# Replacements in a nanobody directed at a YqcC-like protein

The starting design was a 118-residue nanobody (VHH) that could not be placed with confidence on its target, a YqcC-like domain-containing protein from Enterobacterales. All structures and binding outcomes described here were computational predictions, and none was measured in an experiment.

Target sequence: MSEYAEVRQHLLRIEQQLDSLDLSQECAPDAQAFESQEPFCVDTMSPEQWLQWILLPRMFALIDSSAPLPRRFAIAPYFEMAFKERLLEVQPLIVLLQELDSMLNQEDAN

Starting binder sequence: EVQLVESGGGLVQPGGSLTLSCAASGFTRGFLYMAWYRQAPGKKRELVAAILFFGEIIYMDSVKGRFTISRDNAKNSVYLQMNSLRAEDTAVYYCARYSASKGSYLSWGQGTLVTVSS

Predicted complex (target, then binder):
């Protein structure tokens, strides 16, 4: 399985887990939220909003256009901190994010 | 319920141009993730161009400099201007938008056929 196919499948699992945990939204945040200059849009979005409306769409578009994937990603620590009082409840999502971080840091694969 | 209706496909000679249009109905917010995908016979569906939620535009490498995606928020429409068309651009072109809760991240239109042949 190619790296693109493997990452794409993983992103779909993340999307499904957001829905299963009732963390996904039907409507995007207001346009002003997308103008944040802060990491993870911490001043305008929750972690799950950033994941759903910025990271996932961008990653799918990069994969589907065969563009280079980003590297040196550390998404899981952000979510572990943000959900520290609910970790057992959101553990399935955290595991998927840890796996995604690991996959994106494997740049030397031939 | 959001519906996507593509138009503008047809038969064109190599080197020619076409403009594809996609109208979205039933959507309320105005800031949309919209994309054009295509699927040639026997091939996997691939992203051609996208406008992301924050306005970033992504093109596949083979269409850069030839295709331009644009959006008209007042009409809830997205366009794909295709110039310098080649035989390998022959495909069914699909308009797509982000769908958060369908078991897939995208919703699709019915598609419009583009045939590039002499």
């Amino acid at each position: 399985m190619s790296e693109y196919a493997e990452v794409r499948q993983h992103l779909l699992r993340i999307e499904q887990q957001l829905d299963s945990l009732d963390l996904s939204q039907e409507c995007a945040p207001d346009a002003q939220a997308f103008e944040s200059q802060e990491p993870f849009c911490v001043d305008t979005m929750s972690p799950e909003q950033w994941l759903q409306w910025i990271l996932l769409p961008r990653m799918f578009a990069l994969i589907d256009s065969s563009a280079p994937l980003p590297r040196r990603f550390a998404i899981a620590p952000y979510f572990e901190m943000a959900f520290k009082e609910r970790l057992l409840e959101v553990q399935p999502l955290i595991v998927l994010l840890q796996e995604l971080d690991s996959m994106l840091n494997q740049e030397d694969a031939n | 319920e959001v519906q996507l209706v593509e138009s503008g496909g047809g038969l064109v000679q190599p080197g020619g141009s076409l403009t594809l249009s996609c109208a979205a109905s039933g959507f309320t917010r105005g800031f949309l993730y919209m994309a054009w995908y295509r699927q040639a016979p026997g091939k996997k569906r691939e992203l051609v161009a996208a406008i992301l939620f924050f306005g970033e535009i992504i093109y596949m490498d083979s269409v850069k400099g030839r295709f331009t995606i644009s959006r008209d928020n007042a009409k809830n429409s997205v366009y794909l201007q295709m110039n310098s068309l080649r035989a390998e651009d022959t495909a069914v072109y699909y308009c797509a938008r982000y769908s958060a809760s369908k078991g897939s991240y995208l919703s699709w239109g019915q598609g419009t056929l583009v045939t590039v042949s002499s």

Residues were numbered sequentially along each chain, not by an antibody scheme. Each mutant was made from, and compared with, the best design up to that point, called the template.

(1) F53→K + Y105→K exchanged aromatic residues in the binder's CDR2 and CDR3 for lysines; neither original had reliably known contacts. Predicted binding by this mutant trailed that of the template. Its placement was also uncertain, so the loss of aromatic surface and the added charge were only possible causes.

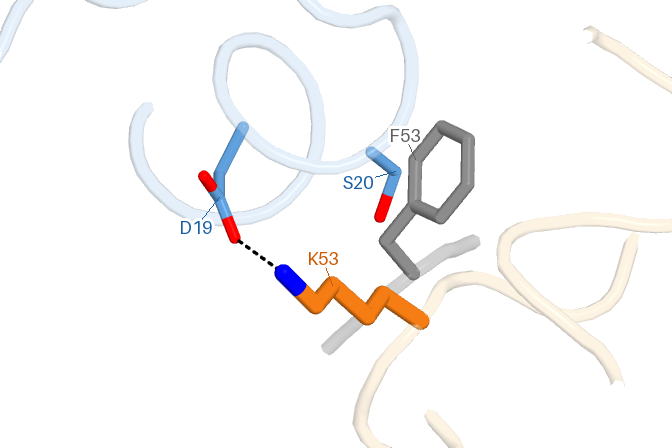
F53→K near target D19 and S20, with the old binder laid onto the new pose (old side chain gray, new one orange, target residues blue). Here and below, any dashes link polar atoms that lie close in one sampled model; the text goes by what most predictions agree on, which may be fewer bonds.

(2) K102→R replaced a CDR3 lysine whose partners were unknown. Modelled recognition of the target was about equal to the template's, and the replacement was not kept. The pose remained unsettled, although little change was plausible for an exchange between two long, positive side chains.

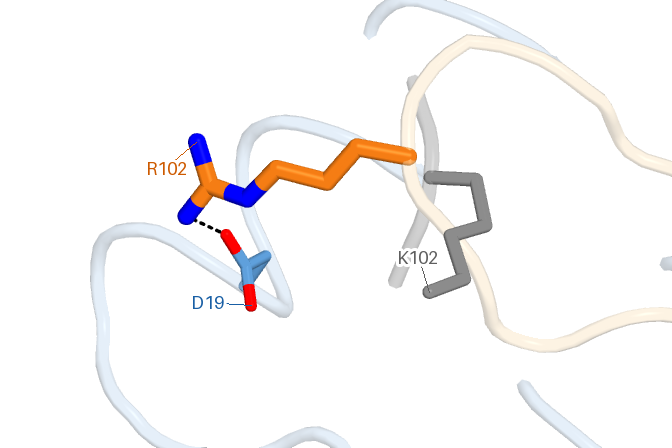
K102→R beside target D19.

(3) F53→V + S101→N shrank a CDR2 side chain and enlarged a polar one in CDR3, again without established contacts. The pair was expected to lower affinity. No dependable placement emerged to explain the decline.

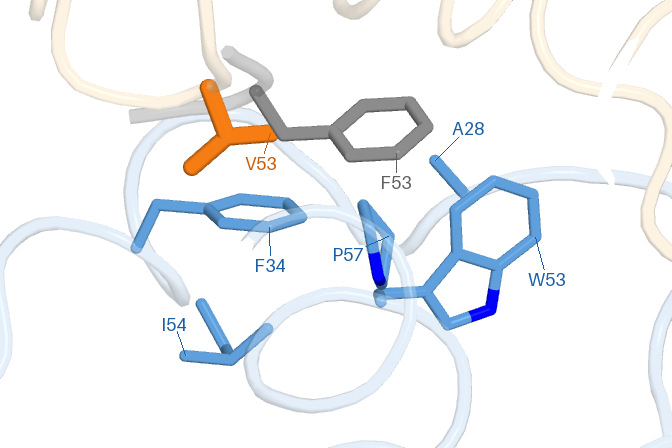
F53→V with target A28, F34, W53, I54 and P57.

(4) Y33→W + F53→W enlarged two aromatic residues, in CDR1 and CDR2, whose contacts were undefined. Computed binding fell behind that of the template. The binder still lacked a credible pose, and extra ring surface at these two positions appeared to be no remedy.

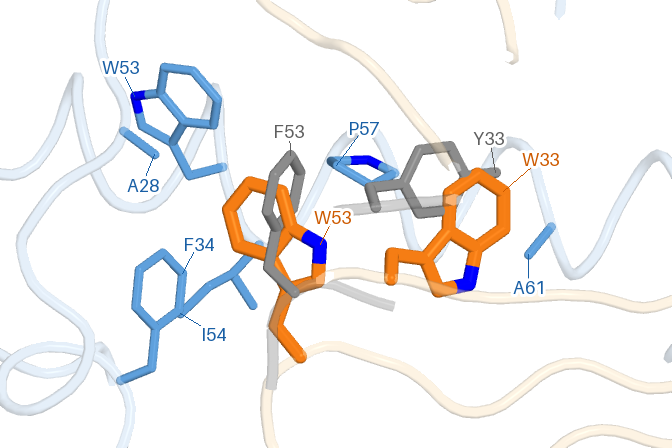
Y33→W + F53→W near target F34, W53, P57 and A61.

(5) F31→N put a small polar residue in place of a CDR1 phenylalanine with no assignable partner. Predicted recognition improved, and this mutant became the template. The binder now took a defined pose, but its N31 made no steady contact with the target. The benefit was therefore probably indirect, perhaps through the shape of the loop or the removal of a hydrophobic group that encouraged competing placements.

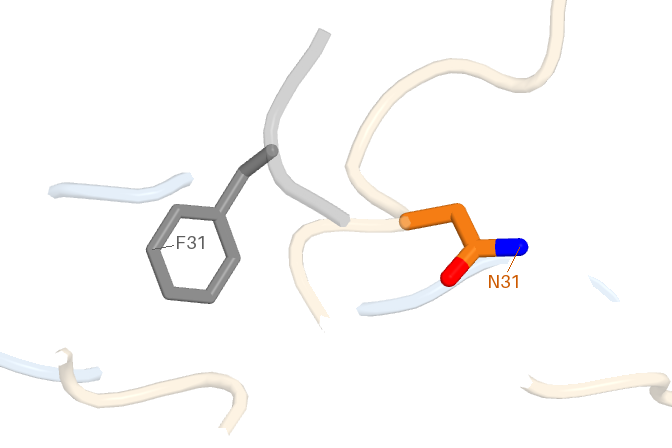
F31→N, with the old binder laid onto the new pose and no target residue near enough to draw.

(6) R29→K + F54→P altered a CDR1 arginine that formed a salt bridge with target D30 and a CDR2 phenylalanine that lay against target F34, I54 and R58. The pair was expected to lower affinity sharply. The defined pose was lost. Lysine retained the charge, so proline, which restricts the backbone and has no amide hydrogen, was the likelier cause, although it was not tested alone.

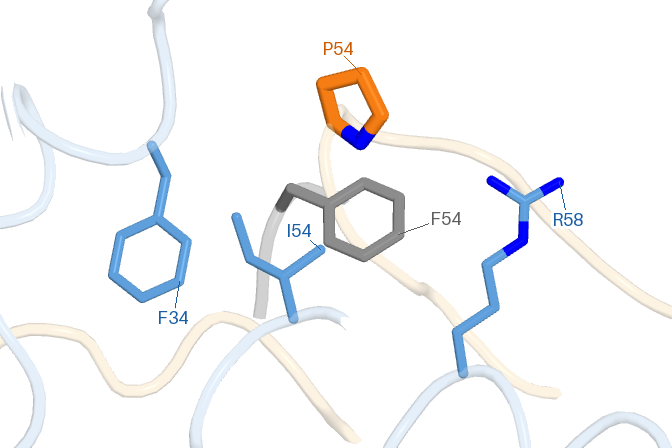
F54→P with target F34, I54 and R58.

(7) G30→F + Y33→L changed two CDR1 residues: the glycine grazed target A28, and the tyrosine rested on target P57. Predicted binding fell far short of the template's. The mutant could not be placed reliably. Aromatic rings stack well on proline, which leucine may have failed to reproduce, but the new ring at binder position 30 could also have interfered.

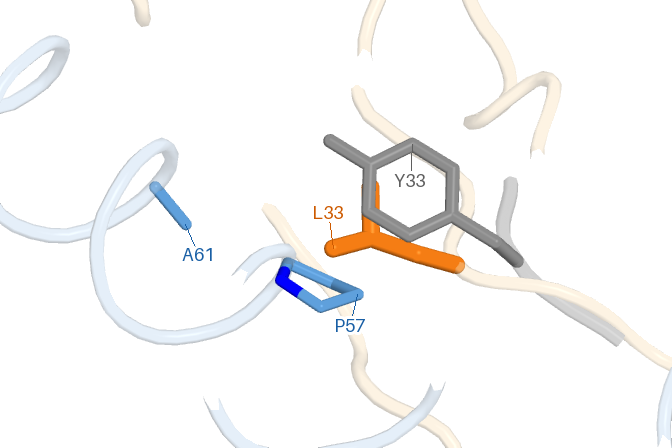
Y33→L beside target P57 and A61.

(8) Y33→V + F53→Y changed two binder rings that met target P57, with F53 also touching target F34 and W53. Modelled recognition was much poorer than in the template. No trustworthy pose remained. Valine may have been too short to reach the proline, and the new tyrosine may have pushed a hydroxyl into a nonpolar patch; the two effects could not be separated.

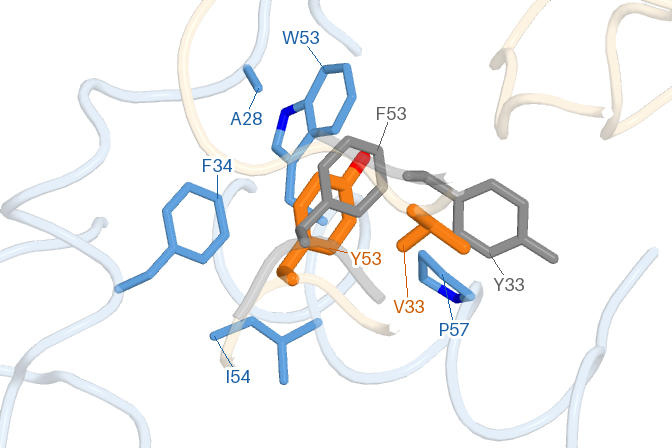
Y33→V + F53→Y with target A28, F34, W53, I54 and P57.

(9) F54→I + I58→E replaced the CDR2 ring lying on target F34, I54 and R58, together with an isoleucine that touched target L62. A large drop in affinity was predicted. The binder's position again became uncertain. A carboxylate is a poor partner for leucine, which offered one explanation, though branching close to the backbone at binder position 54 might also have contributed.

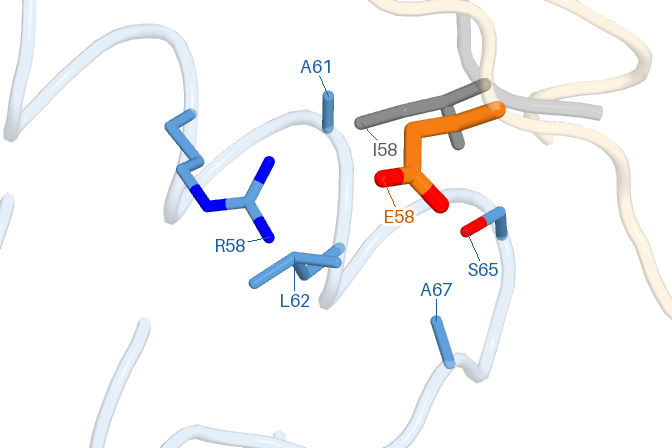
I58→E near target R58, A61, L62 and S65.

(10) G30→L + F54→D replaced the glycine that skimmed target A28 and the phenylalanine that met target F34, I54 and R58. Predicted binding far surpassed that of the template, and both replacements were carried forward. Binder L30 had no steady partner, while D54 still lay against target F34 and I54. Elsewhere, binder R29 gained packing against target C27, and binder Y98 against target P57. Aspartate may have suited the nearby positive charge of target R58, and leucine may have steadied CDR1, but neither could be credited alone.

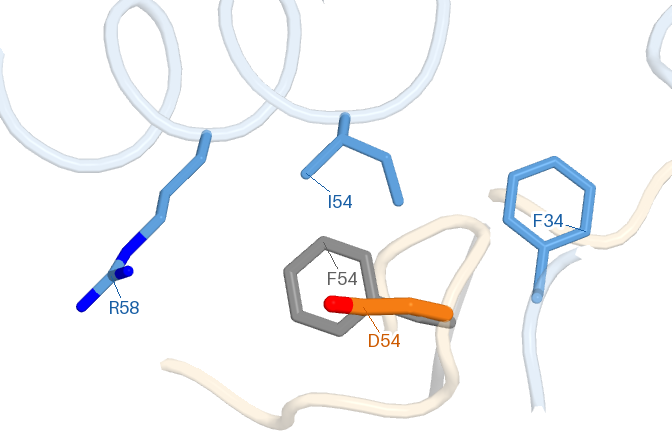
F54→D with target F34, I54 and R58.

(11) L32→I + F53→W changed a CDR1 leucine touching target A31 and F34, and the phenylalanine nestled among target A28, F34, W53 and P57. Computed recognition was far poorer than in the template. The mutant had no reliable pose. Tryptophan may have been too large for the site, although an effect of the isoleucine was not excluded.

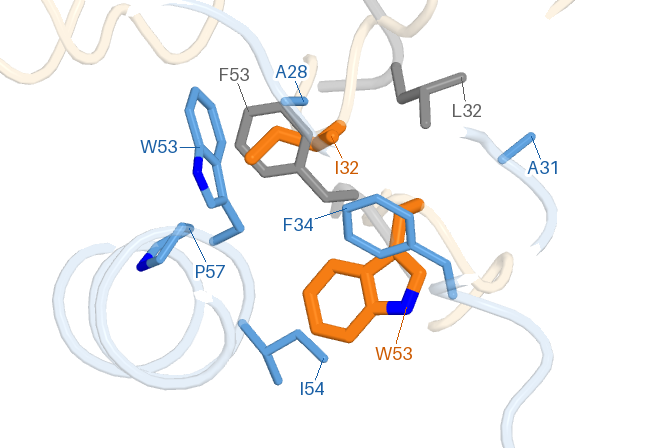
L32→I + F53→W near target A31, F34, W53 and P57.

(12) L32→F + G103→L enlarged the leucine contacting target A31 and F34 and a CDR3 glycine that only brushed target E15. The pair was expected to leave affinity roughly intact and was not kept. Binder F32 had no stable contact, whereas L103 met target Q52 and binder S104 gained a backbone hydrogen bond to target E15. Binder Y105 lost its hydrogen bond to target R8 and its packing against target F60. These gains and losses plausibly cancelled.

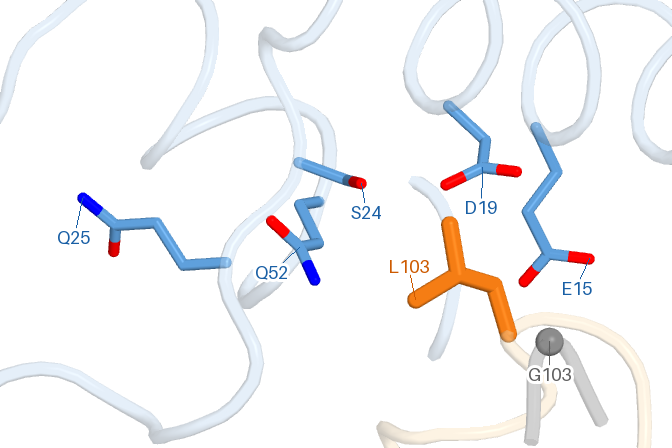
G103→L with target E15, D19, S24, Q25 and Q52.

(13) L32→M + E56→W replaced the same leucine and a CDR2 glutamate that formed a salt bridge with target R58. Predicted binding resembled that of the template, which was retained. Binder M32 made no steady contact, and W56 lay against target R58. Binder I58 gained contact with target A61, while binder Y33 lost target P57. Packing of the ring against arginine may have compensated for the salt bridge, and the contacts of binder L32 again looked dispensable.

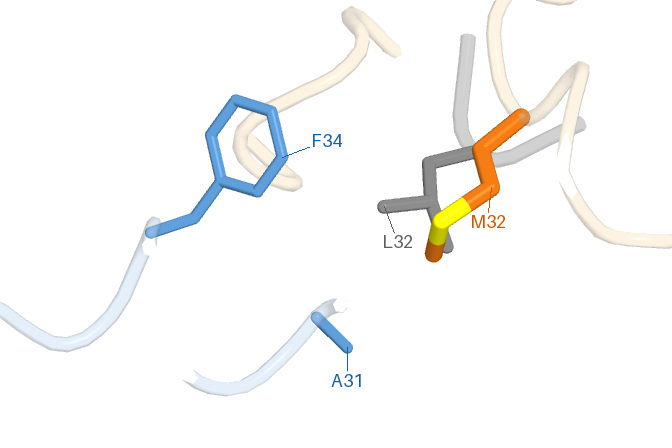
L32→M beside target A31 and F34.

(14) D54→Y + E56→D enlarged the residue on target F34 and I54 and shortened the one paired with target R58. Modelled recognition was much weaker than in the template. Binder Y54 kept target F34 but lost I54, and binder D56 preserved the salt bridge. Binder R29 traded target C27 for a salt bridge with target D30, and binder K102 paired with target D19. The new salt bridges evidently did not offset the cost, which may have come from added bulk or lost charge at binder position 54.

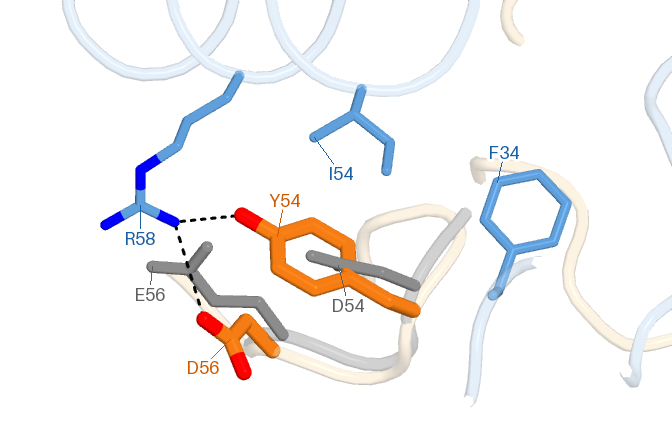
D54→Y + E56→D with target F34, I54 and R58.

(15) L52→T put a smaller, more polar residue in place of a CDR2 leucine that rested against target R58. This single replacement was expected to lower affinity greatly. Binder T52 had no steady contact. Binder M60 reached target S65, but binder R29 lost target C27 and binder Y105 lost its hydrogen bond to target R8. Leucine probably supported the pose by covering the nonpolar stem of the arginine, which threonine was too short to do.

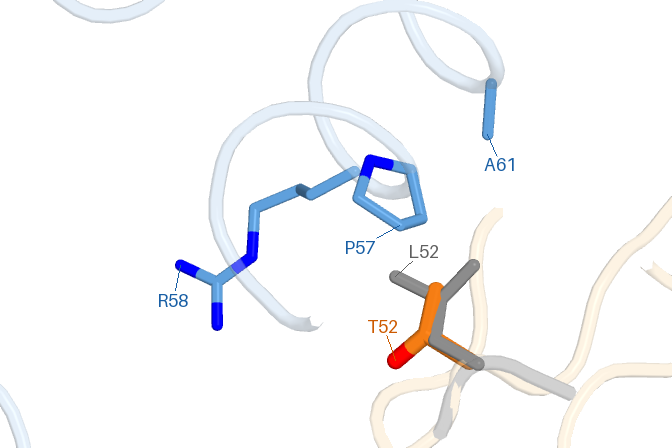
L52→T with target P57, R58 and A61.

(16) F53→K + A100→G replaced the ring among target A28, F34, W53 and P57, and a CDR3 alanine in slight contact with target Q25 and Q52. Predicted binding lagged far behind that of the template. The binder no longer had a clear placement. A charge in that hydrophobic patch was the likelier cause, although glycine may also have loosened CDR3.

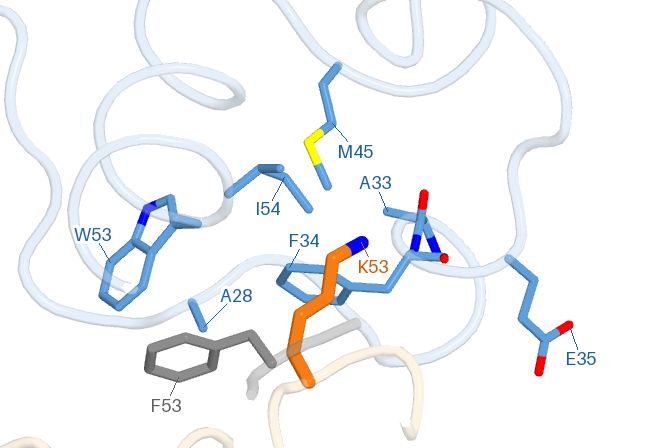
F53→K near target A28, F34, W53 and I54, with the mutant laid onto the earlier design's pose.

(17) Y98→R + S104→R introduced two arginines into CDR3. The tyrosine had hydrogen-bonded to target E15 and lain against target W53 and P57, whereas the serine had no steady partner. Predicted recognition improved, and the mutant became the template. The pose shifted: binder R98 only grazed target P57 and F60, while R104 lay along target E15, hydrogen-bonded to its backbone and formed a salt bridge with target D19. Binder K102 gained a salt bridge with D19, plus packing and a backbone-to-backbone hydrogen bond with target E26. Contacts of binder R29, F53 and Y105 with target C27, A28 and R8, respectively, were lost. A better charge match to this acidic surface probably outweighed the losses, though neither replacement was tested alone.

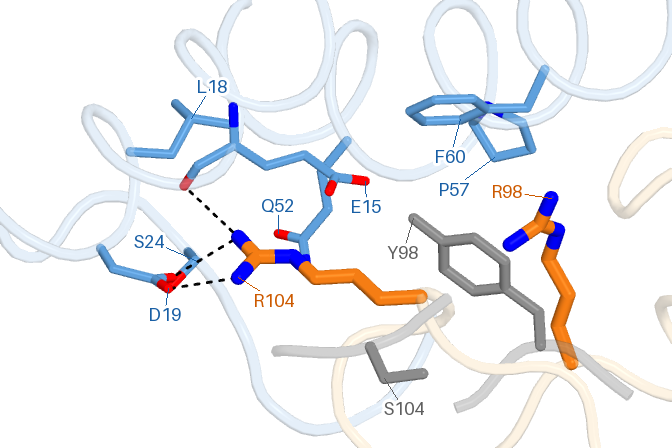
Y98→R + S104→R near target E15, D19, P57 and F60.

(18) Y105→F removed the hydroxyl from a CDR3 tyrosine that no longer had a steady target contact. The replacement was expected to lower affinity and was not kept. Binder F105 likewise had no steady partner, so the contacts did not explain the result.

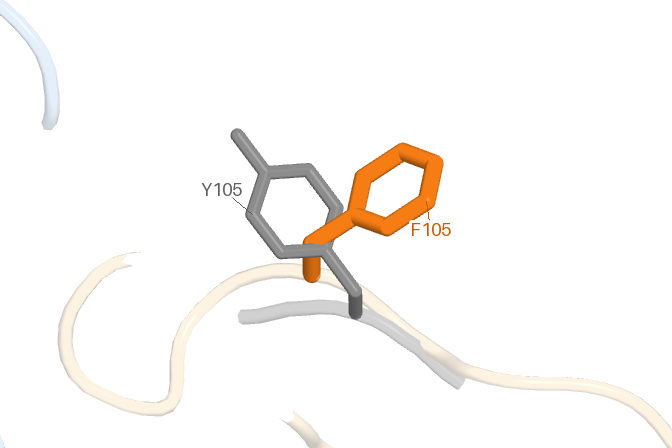
Y105→F, with no target residue near enough to draw.

The best design overall was mutant 17, which carried F31→N, G30→L + F54→D and Y98→R + S104→R. Its predicted binding far exceeded that of the starting design, and its interface was modelled with confidence.

Final binder sequence: EVQLVESGGGLVQPGGSLTLSCAASGFTRLNLYMAWYRQAPGKKRELVAAILFDGEIIYMDSVKGRFTISRDNAKNSVYLQMNSLRAEDTAVYYCARRSASKGRYLSWGQGTLVTVSS

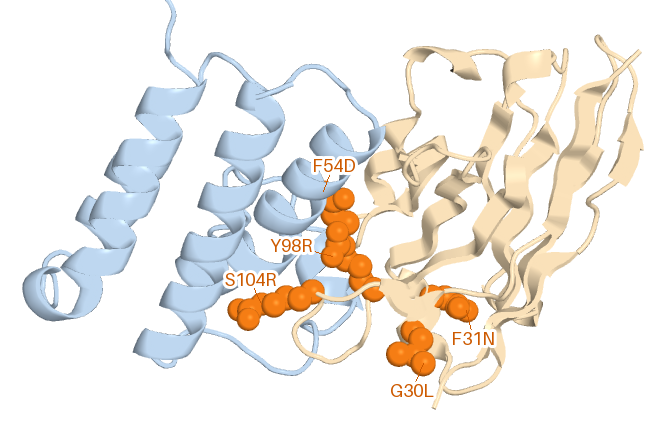
The whole final complex, with the target pale blue, the binder pale orange and the side chains that differ from the start as orange spheres.

The predictions favored a binder that covered the target's hydrophobic patch and matched the charges on either side. Binder F53 lay on target F34, W53 and P57, with binder Y33 also on P57. Around target R58, the preferred arrangement was binder L52 for packing and E56 for a salt bridge, with a small, acidic D54 against target F34 and I54 and a nonpolar I58 on target L62. The framework extended this surface, with binder Y37 hydrogen-bonding to target D64 and binder L47 meeting target A61, D64 and S65, although neither was varied. On the acidic side, long, positive side chains were favored: binder K102 and R104 both paired with target D19 and between them reached target E15, S24, E26 and Q52.

The predictions most directly disfavored threonine at binder position 52 and, for no evident reason, phenylalanine at 105. Every mutant that replaced binder F53 or Y33 also fared worse, as did those with proline, isoleucine or tyrosine at 54 or glutamate at 58, but each carried a second replacement, so those cautions were less certain.